Designing a minibinder against Pneumocystis ALG13

Target, the ALG13 subunit of UDP-N-acetylglucosamine transferase: MVENKTVLVTVGSTRFDALILNIQKKSVQNALISQGFSKIVVQYGKSEDIFNQWEPINGMEVSGFSYSKDIEEEFQKSSLIISHAGSGSIIEALELKKQLIVVVNETLMDNHQKELTQIMTDQKYLISSTPENLLYAIQDLNKKELQPFLFSNEPTFQKILDNQMGFN

Starting binder, 76 residues: MPFPALKIVRREYPSGSLRVEVRPAEAGVSEEEFLRELRELVREIEEEYPDHFVFVYFDPETGRFLIFALPKRRRQ

Folding the sequences together gives this model.
Amino acid sequence: MVENKTVLVTVGSTRFDALILNIQKKSVQNALISQGFSKIVVQYGKSEDIFNQWEPINGMEVSGFSYSKDIEEEFQKSSLIISHAGSGSIIEALELKKQLIVVVNETLMDNHQKELTQIMTDQKYLISSTPENLLYAIQDLNKKELQPFLFSNEPTFQKILDNQMGFN
Amino acid sequence: MPFPALKIVRREYPSGSLRVEVRPAEAGVSEEEFLRELRELVREIEEEYPDHFVFVYFDPETGRFLIFALPKRRRQ
């Protein structure tokens, strides 16, 4: 049986041509189909010209927008989020417990964004990728043991502190 | 608001994010006093930034606690 899962691709309101270009590759779309996805919803921000080059393949429905008042609804409808390294998009995906691939732009990311992405990757809350490596990141969705994002709360926070300070 | 057991370095970013590095103020600070003040600091940051998501990370490479307050997505 084929699942009808949706992936949300988002660059927020930014220009990120490389992400929008690479998500269009037939190999990438086929990898998503093999993972049970039949729909891609794209927030392309300022990369509309690159999005307009998109030619969907059989078995994949594609739609896009620059801005949506209902972006939270698009997150909720989706099973996978492929996002630029915007902290708001990352937090929203993790709060909703979605699978998350963060696509980095090393030349545009500041040290803070790089640090956050590395921390989240090391904690196994998300998969990080370059635009060119999207295929491999998608293939890794079923292979990696991702952890649910644990909010700082009294029991979990104390446990983290005890382990890191050597309390047993 | 004084935290005598903590050495605190704060940085705000144009994105609206806050990064707070925390370590013991000096070698003689007890672990219990450090943890108590660290928890209170986190609570104060949560109150100061009610529209942010706040989390704490211990950096094993530097041995420091990092507190991040990250803006939640907002609609206009």
């Amino acid at each position: 049986m084929v699942e009808n899962k949706t992936v949300l691709v988002t660059v927020g309101s930014t220009r990120f041509d490389a992400l929008i270009l690479n998500i269009q590759k037939k190999s990438v779309q086929n990898a998503l189909i093999s993972q049970g996805f039949s729909k891609i919803v794209v927030q392309y921000g300022k990369s509309e010209d690159i999005f307009n080059q998109w030619e969907p393949i059989n078995g994949m429905e594609v739609s896009g927008f620059s801005y949506s008042k209902d972006i939270e609804e698009e997150f909720q409808k989706s099973s996978l989020i492929i996002s630029h390294a915007g902290s708001g998009s990352i937090i929203e995906a993790l709060e909703l417990k979605k699978q998350l691939i963060v696509v980095v732009n090393e030349t545009l990311m500041d040290n803070h964004q790089k640090e956050l992405t590395q921390i989240m990757t090391d904690q196994k809350y998300l998969i990080s990728s370059t635009p060119e490596n999207l295929l491999y990141a998608i293939q890794d969705l079923n292979k990696k043991e991702l952890q649910p994002f644990l909010f700082s709360n009294e029991p979990t926070f104390q446990k983290i502190l005890d382990n890191q300070m050597g309390f047993n | 608001m004084p935290f005598p057991a903590l050495k605190i370095v704060r940085r705000e970013y144009p994105s609206g994010s806050l990064r707070v590095e925390v370590r013991p103020a000096e070698a003689g600070v007890s672990e219990e006093e450090f943890l108590r003040e660290l928890r209170e600091l986190v609570r104060e940051i949560e109150e100061e930034y009610p529209d942010h998501f706040v989390f704490v990370y211990f950096d094993p490479e530097t041995g420091r606690f990092l507190i991040f307050a990250l803006p939640k997505r907002r609609r206009q």

The target site is largely helical. It includes nonpolar residues (I91, L116, I119, F157, L161), polar ones (E92, E95, H112, E115) and loops bearing F151, M165 and F167. The binder faces it with four strands, a helix and a loop. All structures and outcomes here are computed; no binder was made or measured.

Each variant carries substitutions in the current lead, initially the starting binder, and is compared with it.

What does R19→Q/F55→R do? Binder R19, on strand 2, forms a salt bridge with target E115, and F55, on strand 3, rests against target L116 and M120.

Result: Predicted affinity decreases sharply, and no reliable pose emerges. Glutamine cannot form the salt bridge, and arginine brings charge to a greasy patch; either could be responsible.

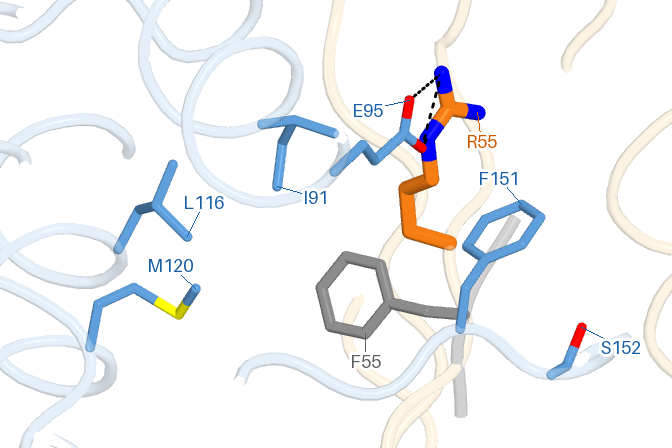
F55→R near target L116 and M120, with the old side chain gray, the new one orange and target residues blue. Dashes in these pictures mark polar contacts in a single prediction; the text follows the consensus of the predictions, so the two can differ.

What follows from Y13→G/R73→V? Y13, on strand 1, leans on target H112, while loop residue R73 pairs with target E92.

Result: Predicted affinity decreases, leaving the binder's placement uncertain. Losing both a ring contact and a charge pair is a plausible cause.

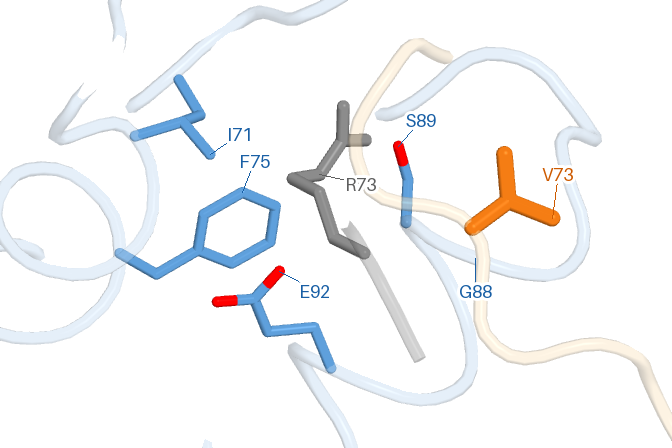
R73→V beside target I71, F75 and E92.

How does R19→G/K72→Y fare? R19 bridges to target E115, and loop residue K72 only grazes target E95.

Result: There is a large decrease in predicted affinity, with no dependable structure. Glycine removes the bridging side chain and may loosen the strand, though the tyrosine could also contribute.

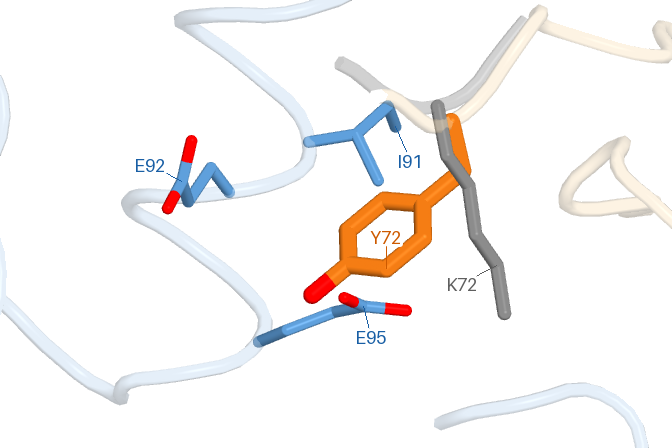
K72→Y, overlaid on the lead's pose, near target E92 and E95.

What about Y13→L/L38→R? Y13 touches target H112, and L38, in the helix, meets target L161.

Result: Predicted affinity decreases, and the pose is unresolved. Arginine probably suits the nonpolar surface poorly, and leucine lacks a flat ring to lay against histidine.

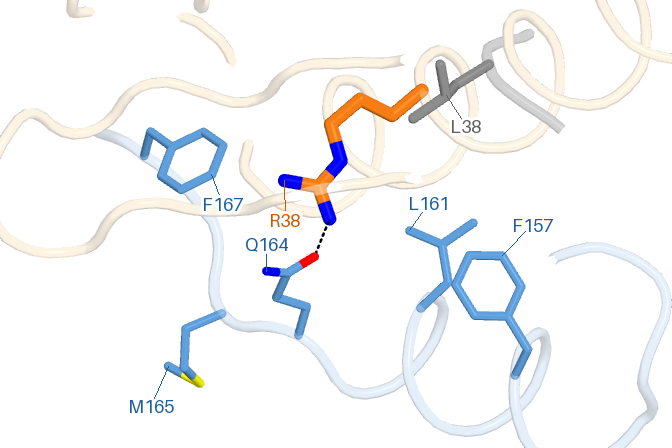
L38→R among target F157, L161 and M165.

What happens with L38→F/R73→Q? L38 lies against target L161, and R73 offsets the charge of target E92.

Result: The pair decreases predicted affinity and yields no trustworthy pose. Phenylalanine may be too bulky here, while glutamine gives up the charge pair.

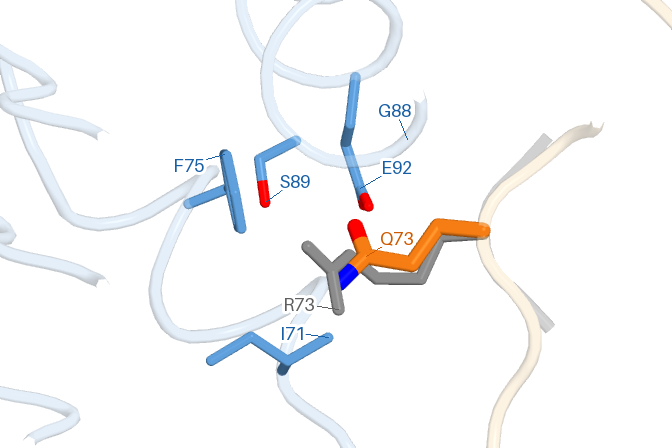
R73→Q near target S89 and E92.

What is the effect of V42→A/L70→I? V42, in the helix, contacts target F157; L70, on strand 4, contacts target I91 and L116.

Result: Predicted affinity is essentially unchanged, so the lead stays. The binder shifts: A42 makes no consistent contact, and I70 meets target S87 and I91. Binder F55 gains target I91, while binder F68 loses target L116. These gains and losses may roughly cancel.

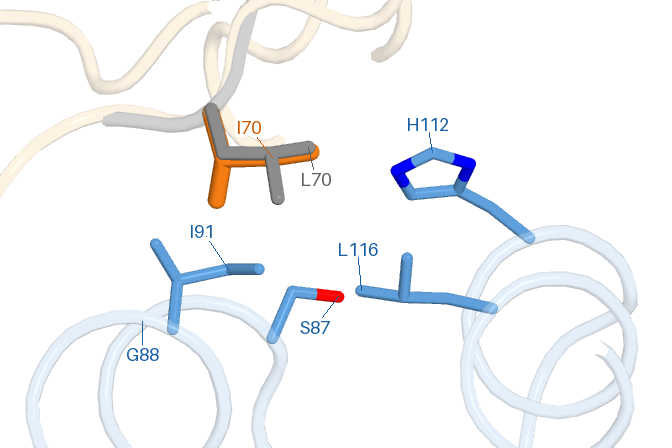
L70→I with target S87, I91 and L116.

How does the binder respond to R19→K/E31→D? R19 pairs with target E115, and E31, in the helix, lies along target M165 and F167.

Result: Predicted affinity decreases steeply, and the complex cannot be placed with confidence. Both charges are preserved, so reach or shape may matter: each new side chain is shorter, and lysine lacks arginine's broad hydrogen-bonding tip.

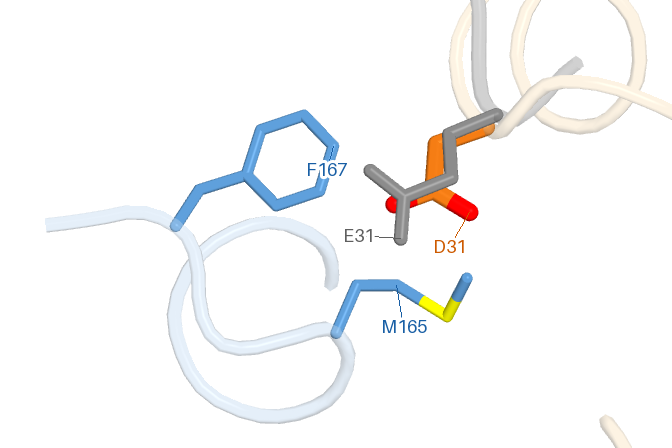
E31→D, superimposed on the lead's pose, beside target M165 and F167.

What comes of V42→I/Y57→T? V42 touches target F157, and Y57, on strand 3, lies against target I119 and Q123.

Result: A large decrease in predicted affinity comes with an uncertain pose. Threonine probably cannot cover the surface the ring did, though isoleucine might also crowd target F157.

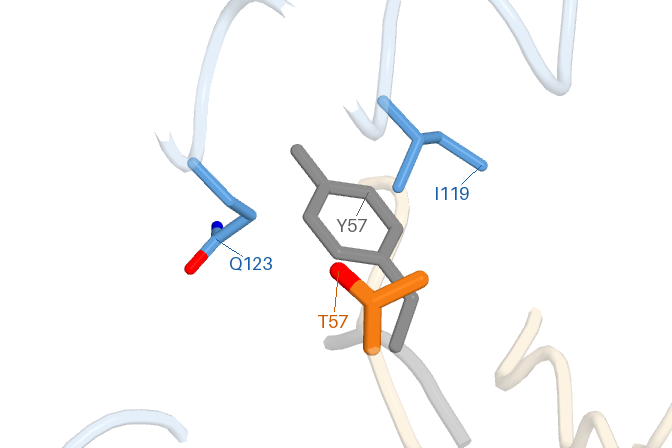
Y57→T facing target I119 and Q123.

And E31→V/Y57→T? E31 borders target M165 and F167, while Y57 covers target I119 and Q123.

Result: Predicted affinity again decreases greatly, without a credible pose. Recurring with a different partner, Y57→T becomes the likelier cause, although it is never tried alone.

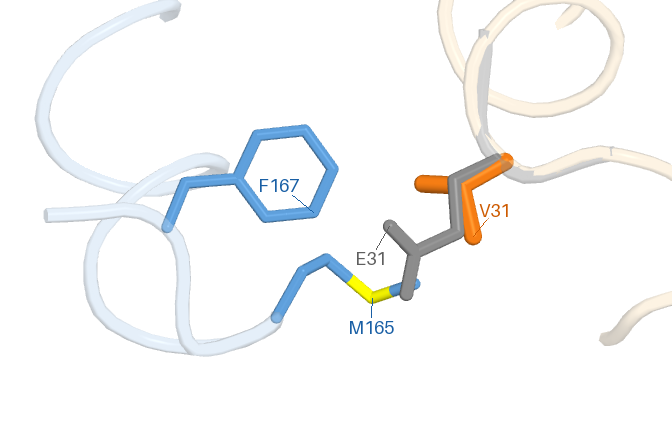
E31→V, placed on the lead's pose, near target M165 and F167.

What does F53→E/R73→E bring? F53, on strand 3, nestles against target I91, F149 and F151; R73 bridges to target E92.

Result: Predicted affinity decreases heavily, and no arrangement is convincing. One glutamate would sit in a nonpolar patch and the other would face a like charge, both probably costly.

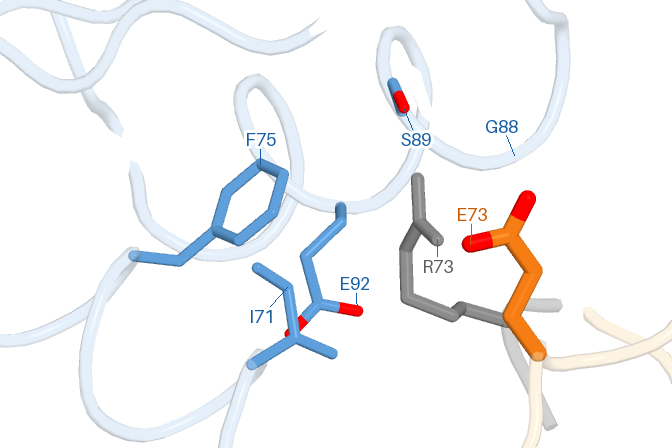
R73→E near target S89 and E92.

How does V56→M/L66→N compare? V56, on strand 3, touches target F157, and L66, on strand 4, just brushes target E115.

Result: The decrease in predicted affinity is large and the pose unreliable. These modest contacts do not explain it; losing strand-friendly side chains might disturb the binder's own sheet.

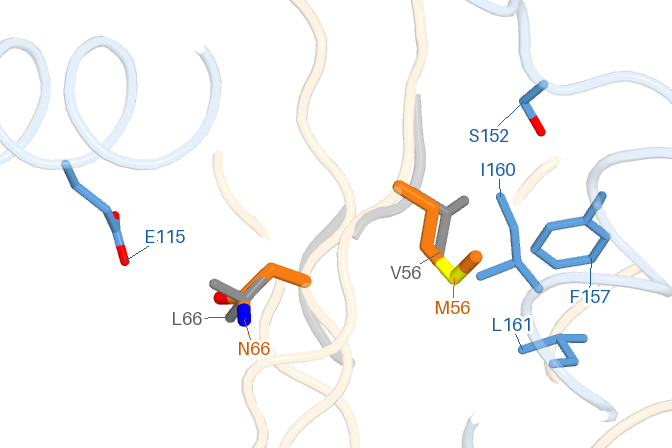
V56→M/L66→N, overlaid on the lead's pose, with target E115 and F157.

What happens under F68→K/R73→L? F68, on strand 4, presses against target H112, L116 and I119, and R73 pairs with target E92.

Result: Predicted affinity decreases, with no well-defined complex. The likely cost is putting charge on a mostly nonpolar surface while removing it beside an acid.

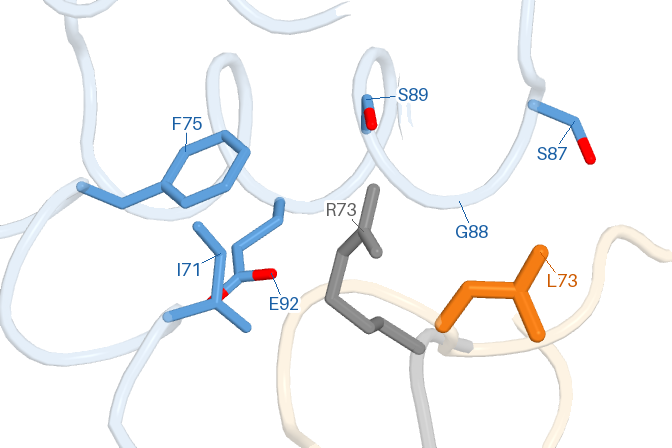
R73→L, set on the lead's pose, near target F75 and E92.

Where does R19→L/Y49→N lead? R19 bridges to target E115, whereas loop residue Y49 has no lasting target contact.

Result: Predicted affinity decreases sharply, and placement is doubtful. The lost salt bridge is the more direct explanation, though Y49 could support the fold.

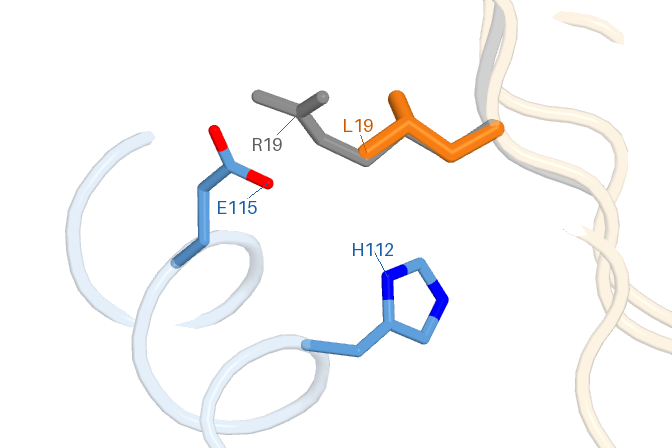
R19→L, superimposed on the lead's pose, by target H112 and E115.

What does Y13→F/F53→E change? Y13 meets target H112, and F53 contacts target I91, F149 and F151.

Result: Predicted affinity shows a large decrease, with no settled pose. Position 13 keeps its ring, so suspicion falls mainly on the acid at 53.

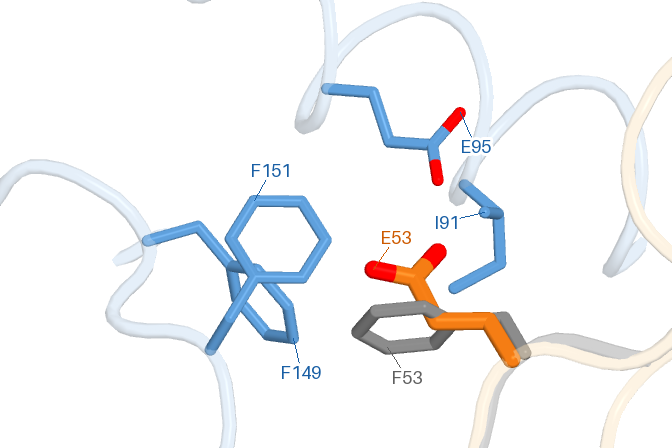
F53→E, overlaid on the lead's pose, among target I91, F149 and F151.

How about R19→L/L35→V? R19 pairs with target E115, and L35, in the helix, reaches target L161, M165 and F167.

Result: Predicted affinity decreases greatly, and the pose remains uncertain. Valine has less reach and suits helices less well, but every R19 replacement accompanies a large drop, suggesting that the arginine matters.

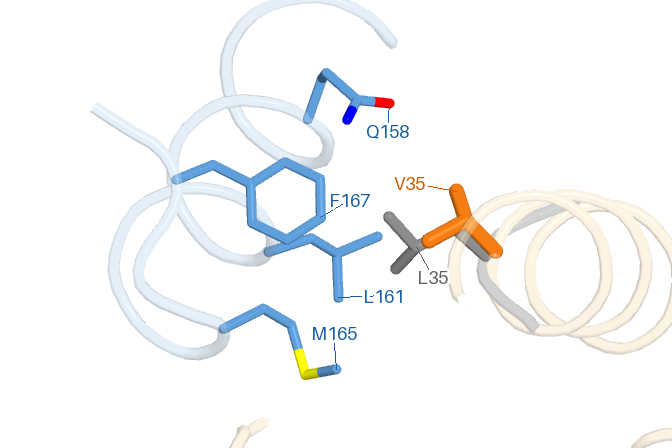
L35→V, placed on the lead's pose, near target L161, M165 and F167.

What results from F53→Y/V56→I? On strand 3, F53 touches target I91, F149 and F151, and V56 touches target F157.

Result: Predicted affinity increases, and this variant becomes the current lead. Y53 retains target I91 and F151, loses F149 and hydrogen-bonds to E95. I56 contacts target N153, T156 and F157, with a backbone hydrogen bond to N153. Elsewhere, binder P24 and F34 gain target F167, and binder L35 trades F167 for target I160. Binder F58 and F65 lose target Q164 and L161, respectively.

Unlike glutamate, tyrosine keeps the ring while offering the nearby acid a hydrogen bond. Unlike methionine, isoleucine keeps valine's strand-favoring branch. Either or both may explain the gain.

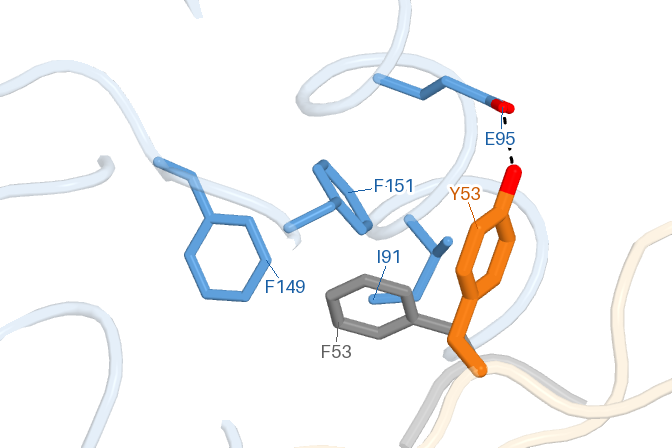
F53→Y with target I91, E95, F149 and F151.

What does S17→D/P71→K do to this lead? S17, on strand 2, touches target H112; P71, on strand 4, has no regular target contact.

Result: Predicted affinity increases substantially, and both substitutions are kept. D17 stays against target H112 and hydrogen-bonds to it and to S87. K71 only skims target G88, and binder F68 gains target E115. Aspartate's hydrogen bonds are the likeliest reason, but replacing proline could also relax the strand.

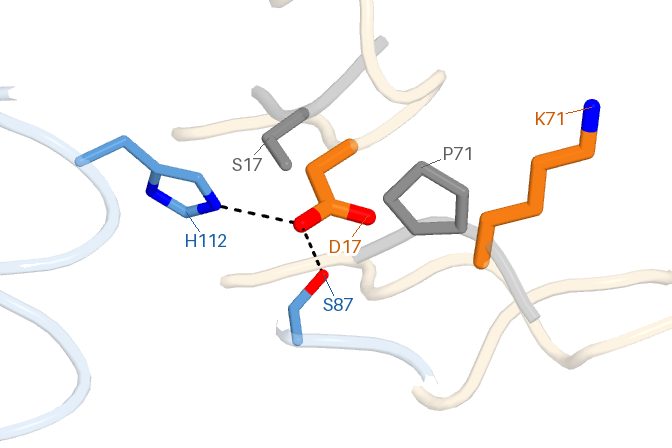
S17→D/P71→K with target S87 and H112.

The best design overall carries S17→D/F53→Y/V56→I/P71→K. Its modelled interface is confident, and its predicted affinity is far above that of the starting binder.

Final binder: MPFPALKIVRREYPSGDLRVEVRPAEAGVSEEEFLRELRELVREIEEEYPDHYVFIYFDPETGRFLIFALKKRRRQ

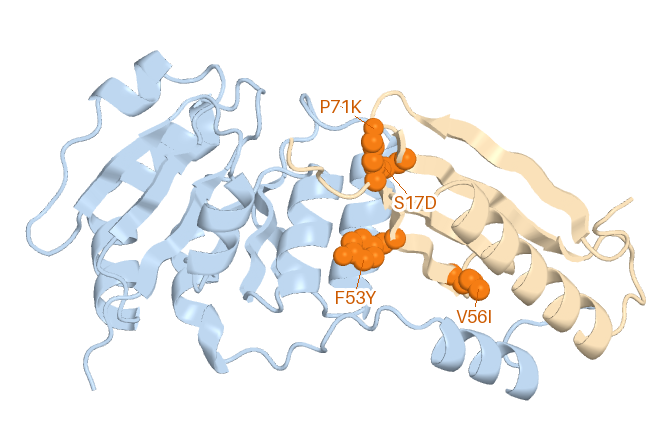
The final complex, with the target pale blue, the binder pale orange and side chains that differ from the start as orange spheres.

Because substitutions come in pairs, preferences at single positions are inferences. The predictions favor a nonpolar core in the interface: binder F55, Y57, F68 and leucine or isoleucine at 70 over target I91, L116, I119 and M120, with L35, L38 and I56 against target F157, I160 and L161. Around it they favor matched polar partners: arginines at 19 and 73 for target E115 and E92, aspartate at 17 for target S87 and H112, and tyrosine at 53, its ring on target I91 and F151 and its hydroxyl toward E95. The best design also keeps Y13 against target H112 and has lysine in place of proline at 71.

The predictions argue against charge at binder positions 38, 53, 55 and 68, shrinking Y57 to threonine, removing the positive charge at 73, and replacing R19, even with lysine.